A phenylalanine on a loop, right beside a lysine, marks this site on the Rrf2 family transcriptional repressor of oqxAB from Pseudomonadota. The pair offers a binder an aromatic ring and a positive charge, next to a largely hydrophobic helical surface.

Target sequence: MVDLRFSSALQIMLSVANAAQLGVDIVSSAQLAVGLNSNPSFVRKLLVPLSQAGLLSSIKGKFGGVTLGKAPAQITLADIYVAINPTRKLFASRDDIPHRCFVTANMDRIFEDVSTRSQAAVLGVLAELTLERYLREYAVRS

Starting design, a 63-residue minibinder: NNLTPEERAALEERLADLYEMLAELIEIYEAAEDTASPPGREYLLNNIEWLRERIRDVERRLQ

Computed backbone of the complex, before any changes:
């Protein structure tokens, strides 16, 4: 299955920030589901970790929803990635291969080193990218 | 159309979900209509229009 969690979370964050610029501070899960061509249940599953990370705040009530928890300049794409990807793993190691030679016997250590370096590079890039950077582009092109 | 029974059932379920969402969005718009700023009101109406387009797309596939 294609993992749509990061792209959907990013779109959620941009959508909430854009709505706030237009004077709509509270955005419901139904409104967000329209933009994602999805359903409110899937959206709510992403709102929970984003709120737990302080990127969104929940507003209770009949016309409740979410609002931004921080200014867009203080939200990085790394914050979003970490919030919705708790393992942060890019690659799965194989643990079903019997050890026969030097390469096979060391695959766990090799994959751990490759994974660690790759994850650090990805998070490093994402940490330099703020929601504010893309909010301007999103508002112009929407 | 060339829908399998499973594809038709999935589209009908999606259509029911879309109509439920539409009712919610209309209620949100009606509650905010007199107090929303012009850009905020347009944003809410655009949400409804986008949803109506999704509904038309599904209905076309079910024909």
């Amino acid at each position: 299955m294609v993992d749509l969690r990061f792209s959907s979370a990013l779109q959620i964050m941009l959508s909430v920030a854009n709505a706030a610029q237009l004077g709509v501070d509270i955005v419901s899960s139904a409104q967000l589901a329209v933009g994602l061509n999805s359903n409110p249940s899937f959206v709510r599953k992403l709102l929970v970790p984003l709120s737990q990370a302080g990127l969104l705040s929940s507003i209770k009530g009949k016309f409740g929803g979410v609002t931004l928890g921080k200014a867009p300049a203080q939200i990085t794409l790394a914050d979003i990635y970490v919030a919705i990807n708790p393992t942060r793993k890019l690659f799965a190691s194989r643990d079903d291969i019997p050890h026969r030679c030097f390469v096979t016997a060391n695959m766990d250590r090799i994959f751990e080193d490759v994974s660690t370096r790759s994850q650090a590079a990805v998070l490093g890039v994402l940490a330099e990218l703020t929601l504010e950077r893309y909010l301007r582009e999103y508002a112009v092109r929407s | 159309n060339n829908l399998t029974p499973e594809e038709r059932a999935a589209l009908e379920e999606r259509l029911a979900d879309l109509y439920e969402m539409l009712a919610e969005l209309i209620e949100i718009y009606e509650a905010a209509e007199d107090t929303a700023s012009p850009p905020g009101r347009e944003y809410l109406l655009n949400n409804i229009e986008w949803l109506r387009e999704r509904i038309r797309d599904v209905e076309r596939r079910l024909q």

All structures and binding changes here are computed predictions, not experimental observations. Each step makes one or two replacements in the baseline, the best design so far.

## Step 1: Position 54

Glutamine goes in place of Arg54, which sits on the binder's second helix and grazes target Asn37. The replacement is predicted to impair binding. No reliable pose emerges, leaving the cause unclear.

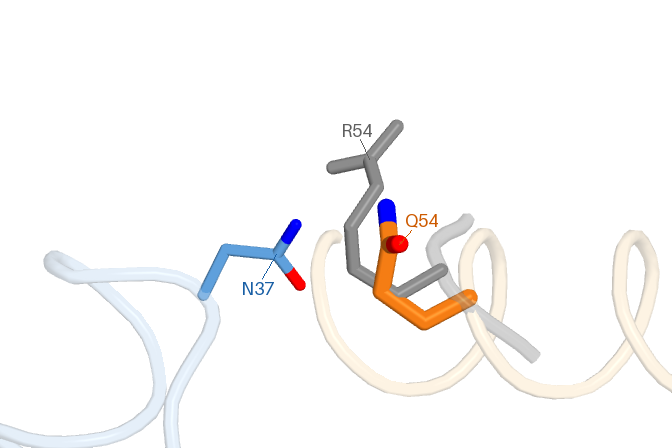
Glutamine in place of Arg54 near target Asn37, with the old side chain gray, the new one orange and the target blue. Here and below, any dashes link polar atoms that lie close in one sampled model; a bond that most other predictions lack is treated as absent in the text.

## Step 2: Positions 33 and 43

Lysine goes in place of Glu33, a first-helix residue without lasting target contact, and tryptophan in place of Tyr43, which rests on target Ala19, Leu22 and Val24 from the second helix. The predicted effect is positive, and both enter the baseline. Tryptophan keeps those contacts and adds target Val27 and Gln31, while Lys33 finds no stable partner. The larger ring plausibly helps, but this step cannot separate the two replacements.

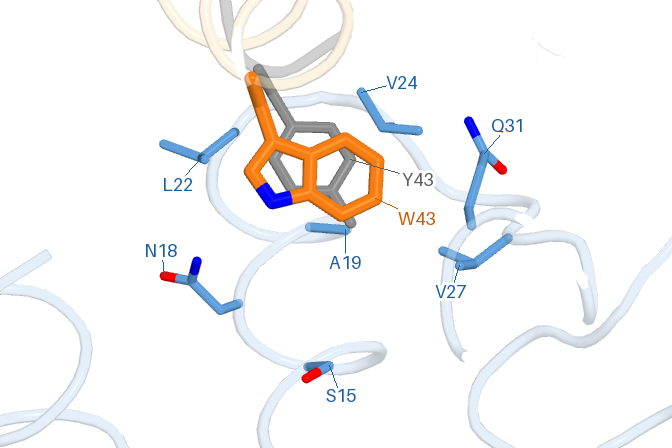
Tryptophan in place of Tyr43, with target Ala19, Leu22, Val24, Val27 and Gln31.

## Step 3: Position 54

The new baseline receives glutamine in place of Arg54, which still only brushes target Asn37. The result is a far poorer predicted binder, with no dependable structure to explain why.

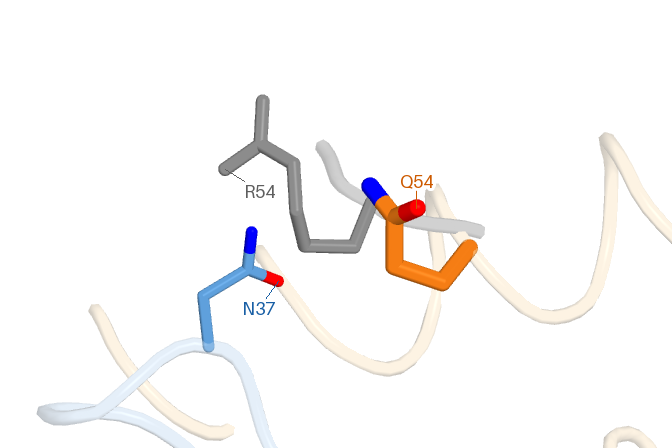
Glutamine in place of Arg54, beside target Asn37.

## Step 4: Position 27

Arginine goes in place of Glu27, a first-helix residue that forms a salt bridge with target Lys62 and leans on Phe63. This is predicted to be strongly deleterious. The pose is uncertain, but reversing the charge probably turns attraction to the lysine into repulsion.

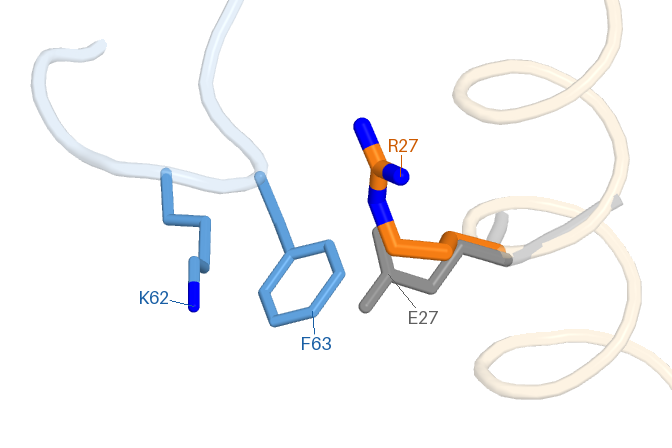
Arginine in place of Glu27, with target Lys62 and Phe63.

## Step 5: Position 21

On the first helix, histidine goes in place of Met21, which nestles against target Ala33 and Pro40. The predicted effect is strongly negative. No clear pose results; a rigid, polar ring may be ill suited to this nonpolar patch.

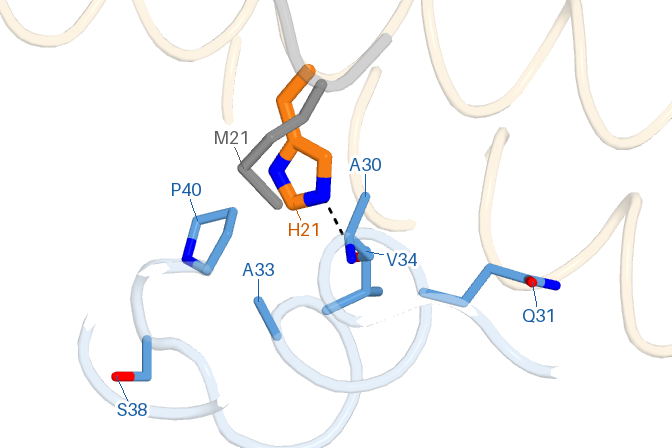
Histidine in place of Met21, near target Ala33, Val34 and Pro40.

## Step 6: Position 21

Next comes phenylalanine in place of Met21, facing the same target alanine and proline. It is predicted to impair binding severely, and the binder cannot be placed reliably. Hydrophobicity alone seems insufficient: methionine's slim, flexible shape probably matters too.

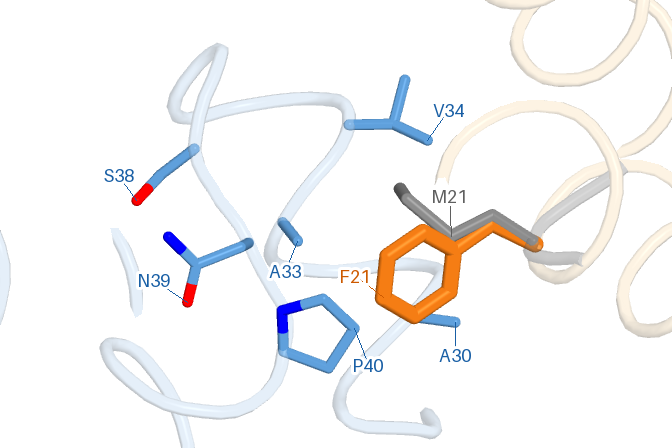
Phenylalanine in place of Met21, overlaid on the baseline pose near target Ala33, Val34 and Pro40.

## Step 7: Position 44

Arginine goes in place of Leu44, which contacts target Val24 from the second helix. The variant is a better predicted binder and becomes the baseline. Arginine touches the same valine, so the contacts do not explain the gain. Its hydrocarbon stem may stand in for leucine while its charged tip reaches water.

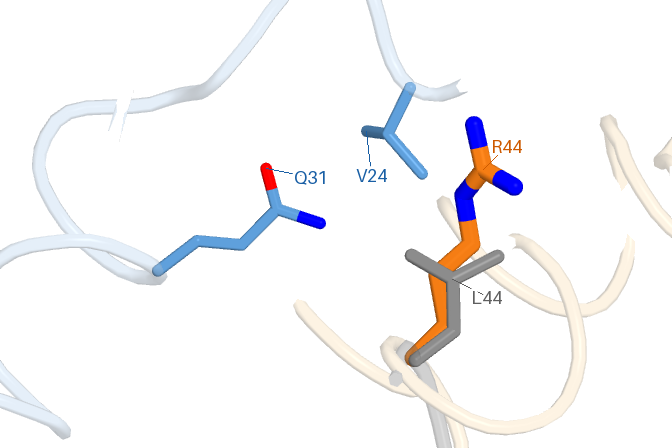
Arginine in place of Leu44, with target Val24 and Gln31.

## Step 8: Position 40

Tyrosine goes in place of Gly40, near the start of the second helix, where the binder's backbone hydrogen-bonds to that of target Leu22. The replacement is predicted to be highly deleterious. Although the pose is unresolved, a bulky ring would likely hold the two backbones apart.

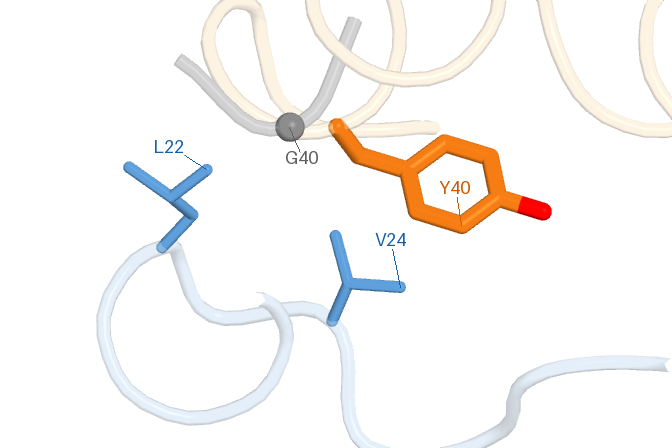
Tyrosine in place of Gly40, near target Leu22 and Val24.

## Step 9: Position 44

This step puts threonine in place of Arg44, which lies against target Val24. The predicted effect is sharply negative. Threonine merely skims target Gln31, and binder Ile28 loses its contact with that glutamine. Unlike leucine and arginine, threonine seems too short to reach the valine.

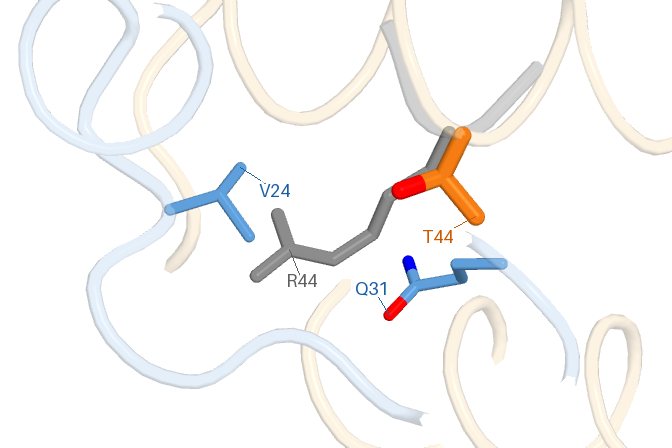
Threonine in place of Arg44, with target Val24 and Gln31.

## Step 10: Position 47

Phenylalanine goes in place of Asn47, a second-helix residue touching target Val34. This makes a much poorer predicted binder, without a trustworthy pose. The valine is a nonpolar partner, but there may be no room for a larger side chain.

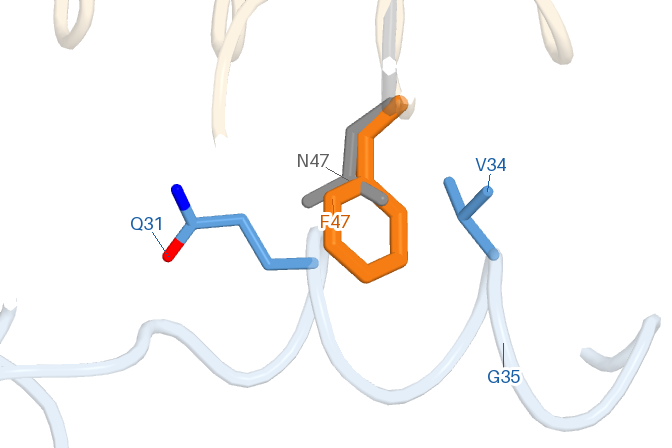
Phenylalanine in place of Asn47, near target Gln31, Val34 and Gly35.

## Step 11: Position 25

The first helix receives methionine in place of Leu25, which covers target Ala30 and Gln31. The change is predicted to impair binding greatly. Methionine retains only the glutamine, which binder Ile28 no longer touches. Leucine's branched shape probably fits this surface more snugly.

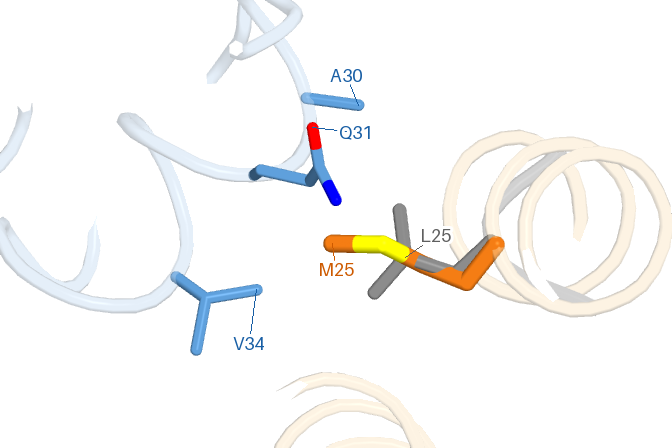
Methionine in place of Leu25, with target Ala30, Gln31 and Val34.

## Step 12: Position 54

With binder Arg44 now present, glutamine again goes in place of Arg54, still in glancing contact with target Asn37. It is predicted to improve binding and joins the baseline. Gln54 hydrogen-bonds to the backbone of target Val34 and settles against Asn37, as suits a shorter side chain ending in an amide.

Only position 44 distinguishes this variant from that of step 3. Glutamine's value therefore appears to depend on its background, although the contacts do not show how the two positions are linked.

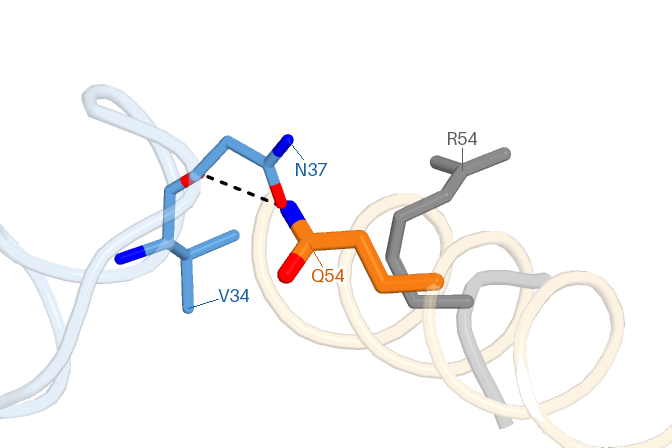
Glutamine in place of Arg54, with target Val34 and Asn37.

## Step 13: Position 43

Phenylalanine goes in place of Trp43, which spans target Ala19, Leu22, Val24, Val27 and Gln31. The predicted effect is strongly negative. Like the original tyrosine, phenylalanine misses the last two. Binder Gln54 also loses its contacts, and binder Glu27 parts from target Phe63. Tryptophan's broad double ring may thus steady the wider interface.

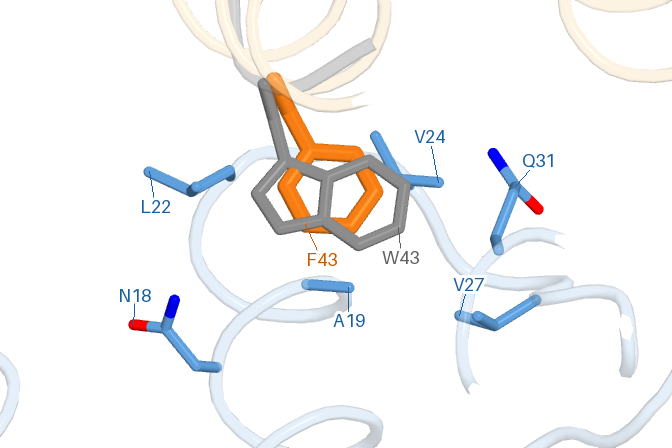
Phenylalanine in place of Trp43, with target Ala19, Leu22, Val24, Val27 and Gln31.

## Step 14: Position 28

Here the replacement is phenylalanine in place of Ile28, a first-helix neighbor of target Phe63. It is predicted to be deleterious. The ring keeps that contact and adds target Ser28, but binder Glu27 no longer meets Phe63. The extra bulk may disturb more than it adds.

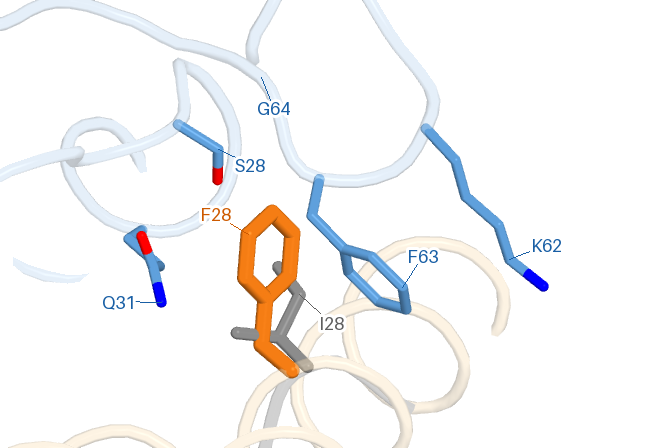
Phenylalanine in place of Ile28, with target Ser28, Lys62 and Phe63.

## Step 15: Position 37

In the binder's loop, alanine goes in place of Ser37, which hydrogen-bonds to the backbone of target Leu22. A far poorer predicted binder results. Alanine makes no persistent contact, and binder Gln54 loses its hold on target Val34 and Asn37. The serine hydroxyl probably anchors the loop and helps orient the helices.

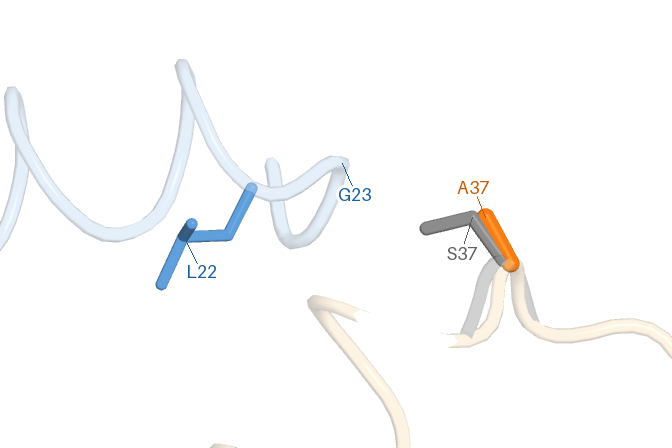
Alanine in place of Ser37, near target Leu22 and Gly23.

## Step 16: Positions 24 and 47

Tyrosine goes in place of Glu24, which meets target Ala30 from the first helix, and methionine in place of Asn47, now only grazing target Gln31 and Val34. Together they are predicted to impair binding severely. No convincing pose emerges. Crowding is possible, but neither replacement can be blamed individually.

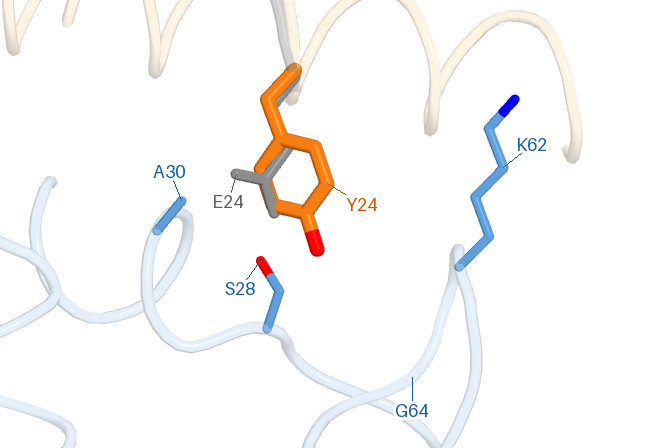
Tyrosine in place of Glu24, overlaid on the baseline pose near target Ser28, Ala30 and Lys62.

## Step 17: Positions 21 and 27

Arginine goes in place of Met21, which contacts target Ala33, Val34 and Pro40, and aspartate in place of Glu27, the partner of target Lys62 and Phe63. The pair is predicted to be highly deleterious, and the pose is uncertain. Arginine may bring charge into a nonpolar patch, or aspartate may fall short of the lysine; their effects cannot be separated.

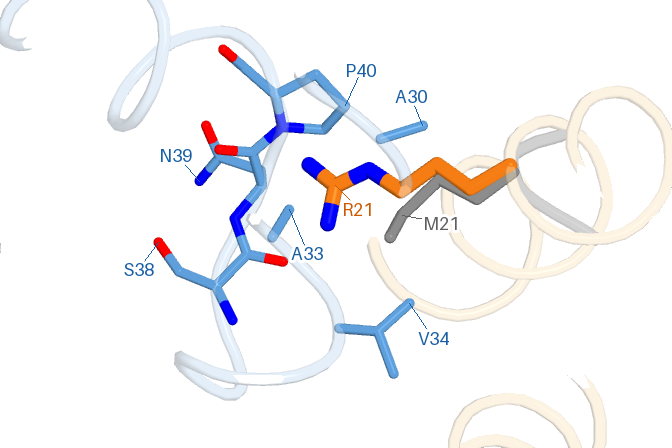
Arginine in place of Met21, overlaid on the baseline pose near target Ala33, Val34 and Pro40.

## What this target wants

The best design comes from step 12 and carries Lys33, Trp43, Arg44 and Gln54. It is a far better predicted binder than the start, with a confidently modelled interface.

Final sequence: NNLTPEERAALEERLADLYEMLAELIEIYEAAKDTASPPGREWRLNNIEWLREQIRDVERRLQ

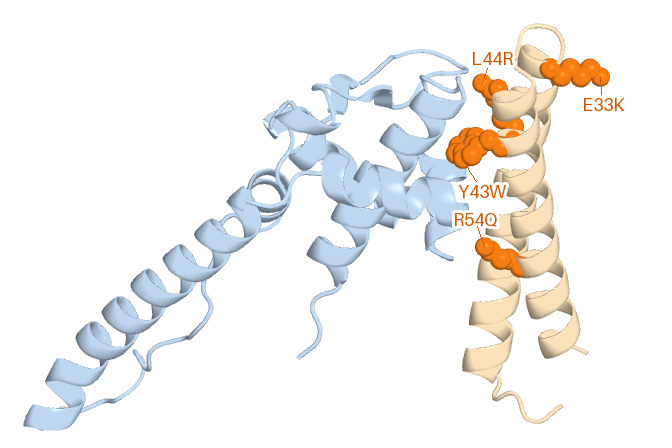
The final complex, with the target pale blue, the binder pale orange and side chains that differ from the start as orange spheres.

On the binder's first helix, the predictions favor flexible methionine at 21 against target Ala33, Val34 and Pro40, and branched leucine at 25 over target Ala30 and Gln31. Glutamate at 27 and isoleucine at 28 suit the target's Lys62 and Phe63. Binder Arg14 adds hydrogen bonds to target Asn37 and Ser38, though no step varies it.

In the loop and second helix, they favor serine at 37 and glycine at 40 to engage the backbone of target Leu22, tryptophan at 43 across the neighboring hydrophobic patch, and a long side chain, preferably arginine, at 44. Binder Trp50 and Leu51, also unvaried, cover target Val34. Glutamine at 54 is favored only with the other retained replacements present.

The predictions argue against rings at 21, 28, 40 or 47, positive charge at 27, a smaller ring at 43, a short side chain at 44 and loss of the hydroxyl at 37.